Engineer: The target is a DUF3455 domain-containing protein from Rhizobiaceae, possibly just one domain of it. Its sequence is: MRLMPLFLAATVHAATAQANESAYTDRNLDACKTLAKEEEGESITMKCAGYKKVPVYFKEGDLRQSQTYGPIGKDWLDGAFETFGPFNHTNAKIEWRLDGGGAPFATIVRWFVADPETTDDTNTRYGQVLVVSTVATPDNPASCVVGYVDALENKDANALARQIADGEAAGFICGKDEPRWQGKRGKLAGEPMRNLPETAQ

The starting design is a 79-residue minibinder: NLFEELVKALDIQEEAFEEIKKIGDKAERKEKAEALHRLVHIVSDKKDKIDESSVDPKKWEDFESRIKKLKKEILDLRF

Where does it sit?

Analyst: Across strands and loops rich in acidic residues. Binder helix 2 meets target D30, L63, F87 and Y126, while helix 3 and the tail reach from target K37 to I44, F58 and E60. All structures and binding outcomes here are computational estimates, not measurements.

Engineer: Each trial makes replacements in the best binder so far, the parent. Would L75F+F79Y bind better or worse than the start?

Analyst: Better, by prediction, so it becomes the parent. In helix 3, L75 rests only on target G41, whereas the larger F75 also covers K37, E42, S43 and I44. At the tail, Y79 keeps target I44 and F58, trades L29 for M46 and hydrogen-bonds to E60. Either the broader coverage or the new hydroxyl could be responsible.

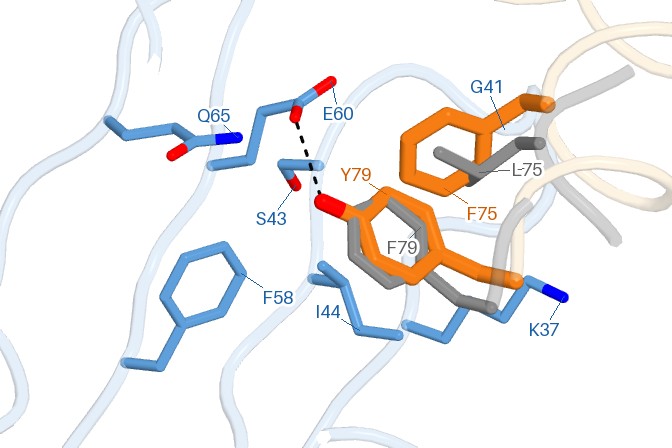
F79Y and L75F near target K37, I44, F58 and E60, with old side chains gray, new ones orange and target residues blue. The close-ups each come from a single predicted structure, whose polar contacts are dashed; the text goes by what most predictions agree on, which may be fewer bonds.

Engineer: Suppose R38M+F75A were introduced. What would happen to binding?

Analyst: It is predicted to weaken sharply. The parent's R38, in helix 2, lies against target L63 and F87 and hydrogen-bonds to Y126. Methionine lacks that polar tip, and alanine removes the ring at 75. The variant has no reliable modelled placement, so its contacts are unknown.

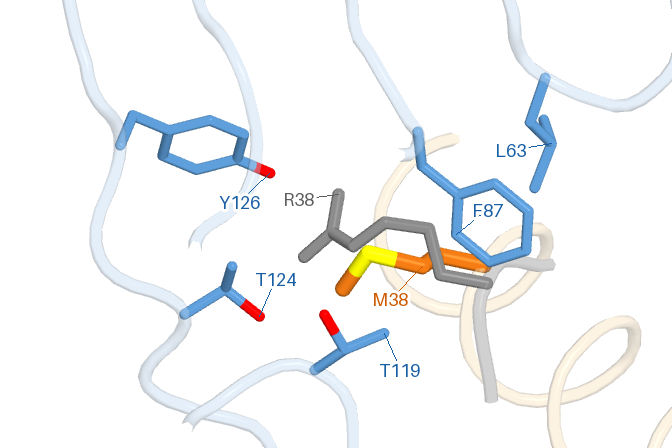
R38M near target L63, F87 and Y126.

Engineer: Does D45E+D76A reduce affinity?

Analyst: No, predicted affinity rises, and both are kept. Binder 45 skims target F87 before and after. A76 gives up a salt bridge to target K37, only brushing it and E39. Binder I42 gains target T119, while Y79 loses M46. These contacts don't explain the gain, though shedding a charge near an acidic loop might help.

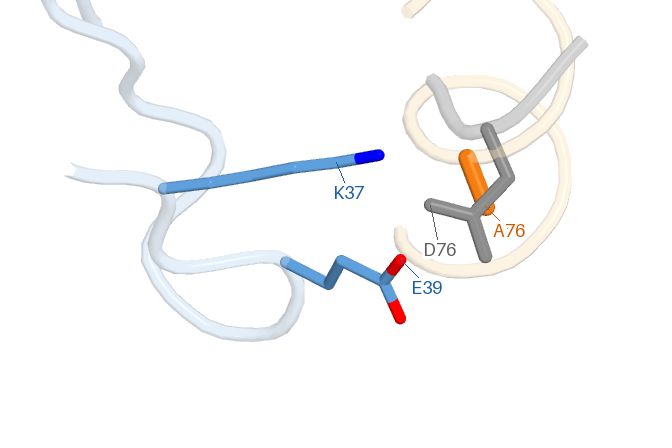
D76A near target K37 and E39.

Engineer: Would L39F+A76P bind better or worse than the parent?

Analyst: Much worse, as modelled. Binder 39 shifts from target D120 to D121, and P76 just grazes target K37. Binder I42 loses target T119 and F75 loses E39, though Y79 regains M46. Proline lacks the backbone hydrogen a helix needs and may distort helix 3, but the bulkier F39 could also contribute.

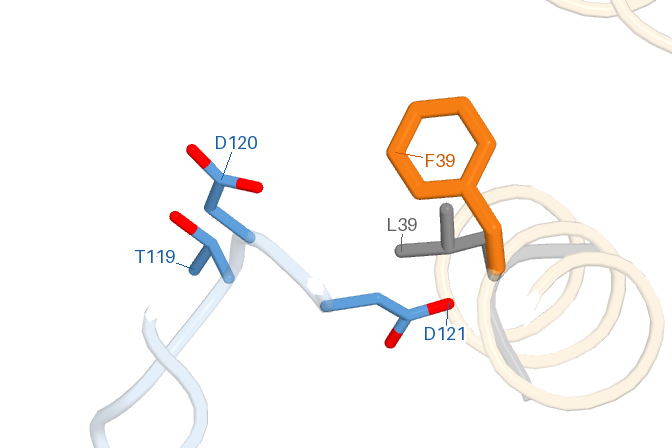
L39F near target T119, D120 and D121.

Engineer: What would E34D+H37L do?

Analyst: Computed binding falls steeply. In helix 2, E34 just reaches target Q65 and H89, while the shorter D34 holds no lasting contact. L37 still meets target L63 but cannot make histidine's hydrogen bond to E42. Lost reach and lost polarity are both plausible causes.

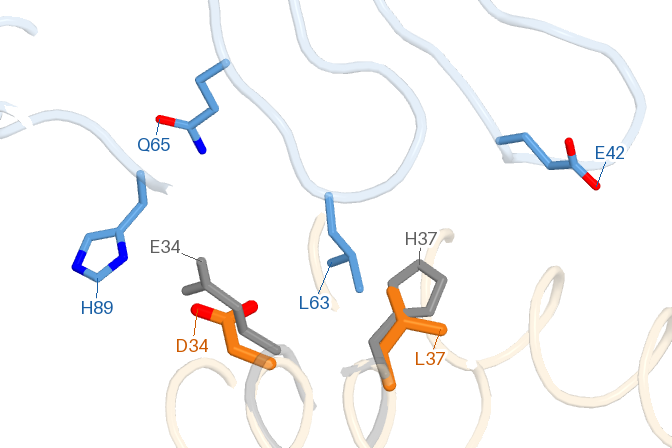
H37L and E34D near target E42, L63, Q65 and H89.

Engineer: Does E34L+I42H reduce affinity?

Analyst: No, it is predicted to increase, making this the parent. L34 settles against target H89, which glutamate only skimmed. H42 keeps isoleucine's contact with target T119 and adds F87, and binder R38 gains a hydrogen bond to H89. Closer packing against those target rings probably helps.

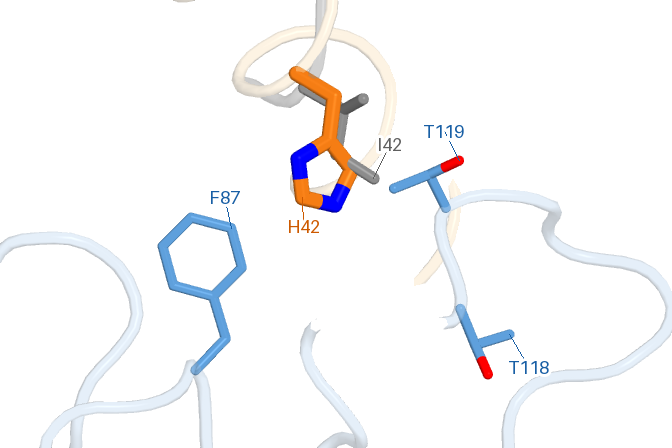
I42H near target F87, T118 and T119.

Engineer: Would R38T+H41M bind better or worse?

Analyst: Better in the prediction, and both carry forward. T38 gives up arginine's contacts with target L63, F87 and H89, but meets T124 and still hydrogen-bonds to Y126. M41 keeps target L63 and F87 and adds D62. Binder 37 and 41 both lose hydrogen bonds to target E42, H42 loses T119, and E45 now rests on F87. Flexible, nonpolar methionine may suit this hydrophobic patch, though it isn't tested alone.

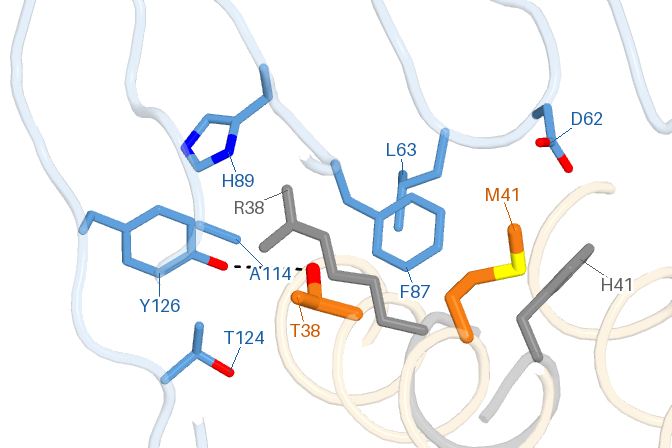
R38T and H41M near target D62, L63, F87, T124 and Y126.

Engineer: Suppose we introduce K30E+K72E?

Analyst: Little change is expected, and the parent stays. Binder 30 swaps a salt bridge with target D30 for a nearby like charge. E72 still lies against target E40 but approaches acidic E42. Binder F75 gains target E39, and Y79 a backbone hydrogen bond to K37. Those gains may offset the repulsion, or these charges may matter little.

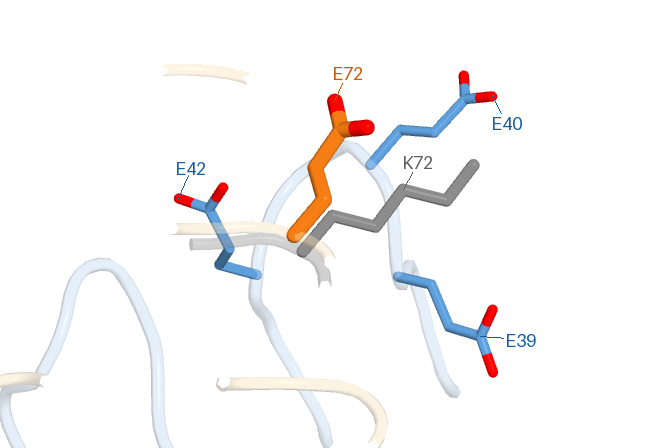
K72E near target E39, E40 and E42.

Engineer: Does E45S+K68R reduce affinity?

Analyst: No, modelled affinity holds steady, so neither is adopted. The shorter S45 loses target F87, and binder 68, in helix 3, goes from brushing target E40 to brushing E42. Both positions look peripheral.

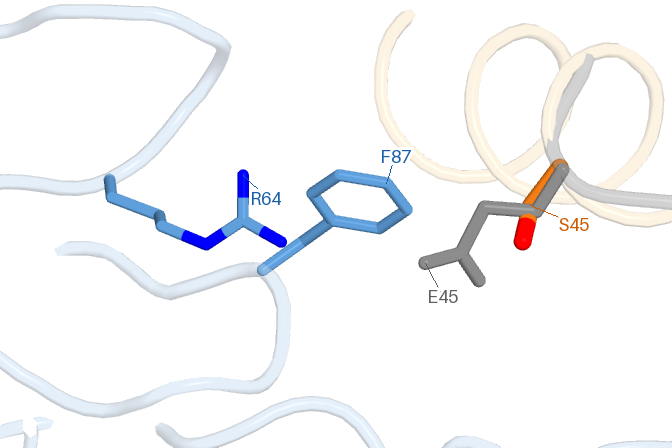
E45S near target R64 and F87.

Engineer: Would L39G+F75V do better or worse?

Analyst: Predicted binding is worse. L39 lies against target D121 and T122, while glycine scarcely reaches D121. V75 meets only target G41, abandoning the ring's spread from K37 to I44. Both remove packing surface, and glycine may also loosen helix 2.

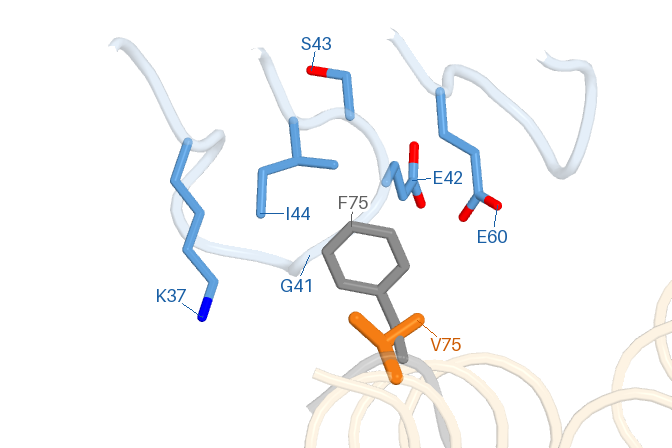
F75V near target K37, G41, E42, S43 and I44.

Engineer: What would happen with H37L+R78F?

Analyst: The prediction is far weaker binding. Binder 37 touches target L63 either way. Near the end of helix 3, F78 loses arginine's salt bridge to target E60 and finds no stable partner. Binder K72 also loses target E40, and F75 loses K37. The salt bridge is a natural suspect, but H37L has now appeared in two heavy losses.

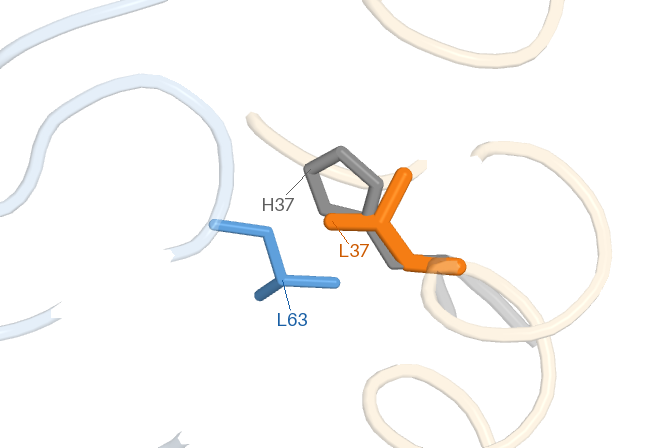
H37L beside target L63.

Engineer: Does F75L+Y79I reduce affinity?

Analyst: Yes, predicted affinity drops greatly. Of the phenylalanine's partners, L75 retains only target E42. I79 keeps target I44, M46 and F58 but loses E60, hydrogen bond included. Aliphatic side chains seem a poor substitute for this pair of rings.

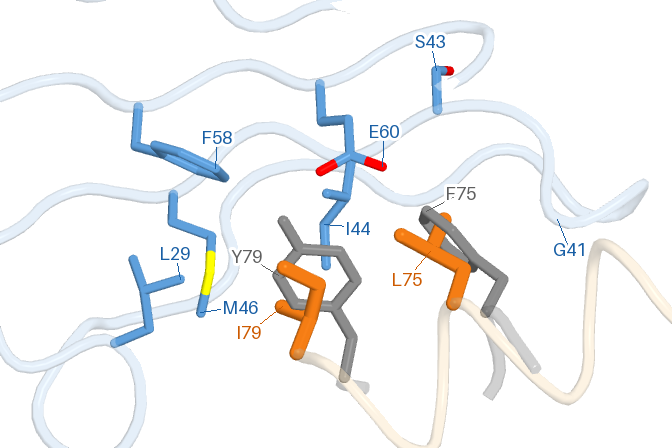
Y79I and F75L near target I44, M46, F58 and E60.

Engineer: Would R78Y+Y79I bind better or worse?

Analyst: Worse, by prediction. Y78 lies against target E60 and hydrogen-bonds to it in place of the salt bridge. I79 holds target I44 and M46 but loses F58 and E60, and binder F75 trades target K37 for E60. A neutral hydrogen bond apparently cannot cover the combined losses.

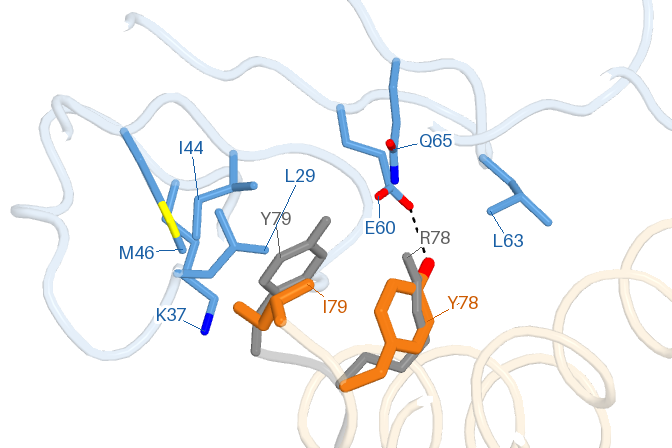
Y79I and R78Y near target I44, M46 and E60.

Engineer: Suppose K72R+R78L were introduced?

Analyst: Modelled binding weakens. R72 keeps lysine's contact with target E40 and adds a salt bridge there, while L78 loses the one to target E60 and has no steady contact. This suggests that pairing with E60 is worth more than pairing with E40.

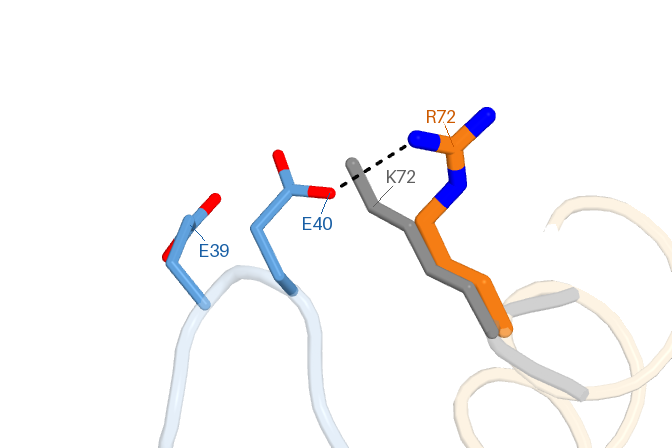
K72R near target E39 and E40.

Engineer: Does K30R+Y79E reduce affinity?

Analyst: Yes, by a wide predicted margin. R30 preserves the salt bridge to target D30. E79, however, only grazes target D30 and I44, losing tyrosine's packing and its hydrogen bond to E60. Y79E is the likelier cause, since a carboxylate is poorly suited to a hydrophobic patch flanked by acids.

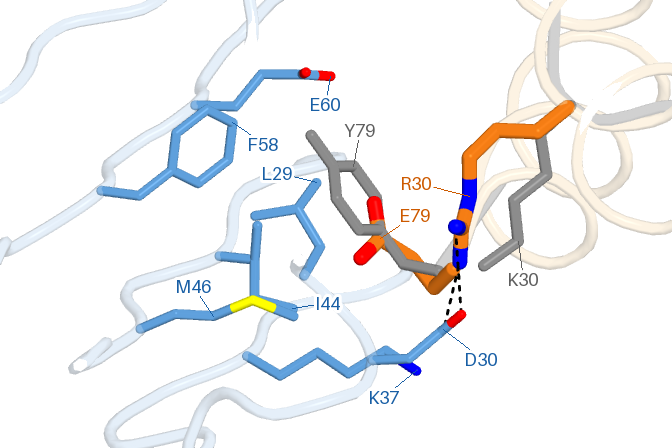
Y79E and K30R near target D30, I44, F58 and E60.

Engineer: Would T38F+R78A bind better or worse?

Analyst: Far worse in the prediction, with no dependable placement from which to read contacts. Phenylalanine cannot make threonine's hydrogen bond to target Y126 and may crowd T124, while alanine cannot pair with target E60. Either could be responsible.

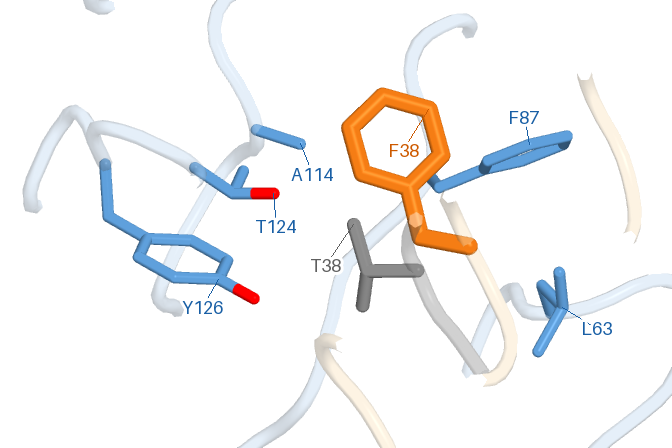
T38F near target F87, T124 and Y126.

Engineer: Which design is best overall?

Analyst: The parent from trial 7, carrying E34L+R38T+H41M+I42H+D45E+L75F+D76A+F79Y. It is predicted to bind far better than the start, with a confidently modelled interface. Its sequence is: NLFEELVKALDIQEEAFEEIKKIGDKAERKEKALALHTLVMHVSEKKDKIDESSVDPKKWEDFESRIKKLKKEIFALRY

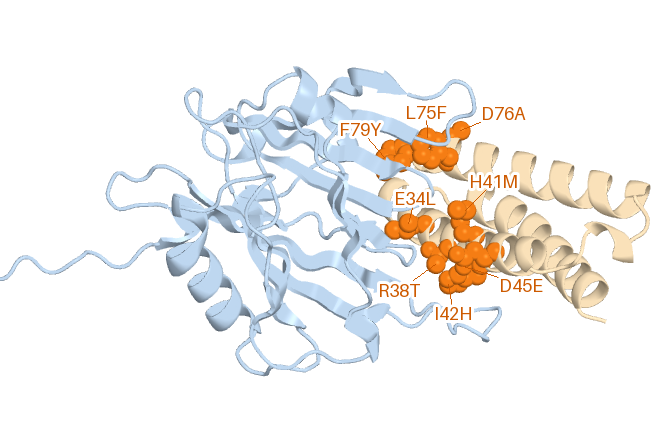
The final complex, with the target pale blue, the binder pale orange and side chains that differ from the start as orange spheres.

Engineer: What does this target want from a binder?

Analyst: The predictions favor two contact regions, though paired replacements leave individual contributions uncertain. At the binder's end, they favor an aromatic F75 spread over target K37 and E42 to I44, a positive R78 paired with target E60, and Y79, whose ring covers target I44, M46 and F58 while it hydrogen-bonds to E60.

Along helix 2, they favor a side chain at 38 that can hydrogen-bond to target Y126, such as threonine, with H37, M41 and H42 around target L63 and F87. Leucines at 34 and 39 cover target H89 and the D121 loop. Binder 30, 45, 68 and 72 appear more tolerant.

They disfavor smaller aliphatic side chains at 75 or 79, an acid at 79, losing the charge at 78, nonpolar replacements at 37 or 38, and proline or glycine in the contacting helices.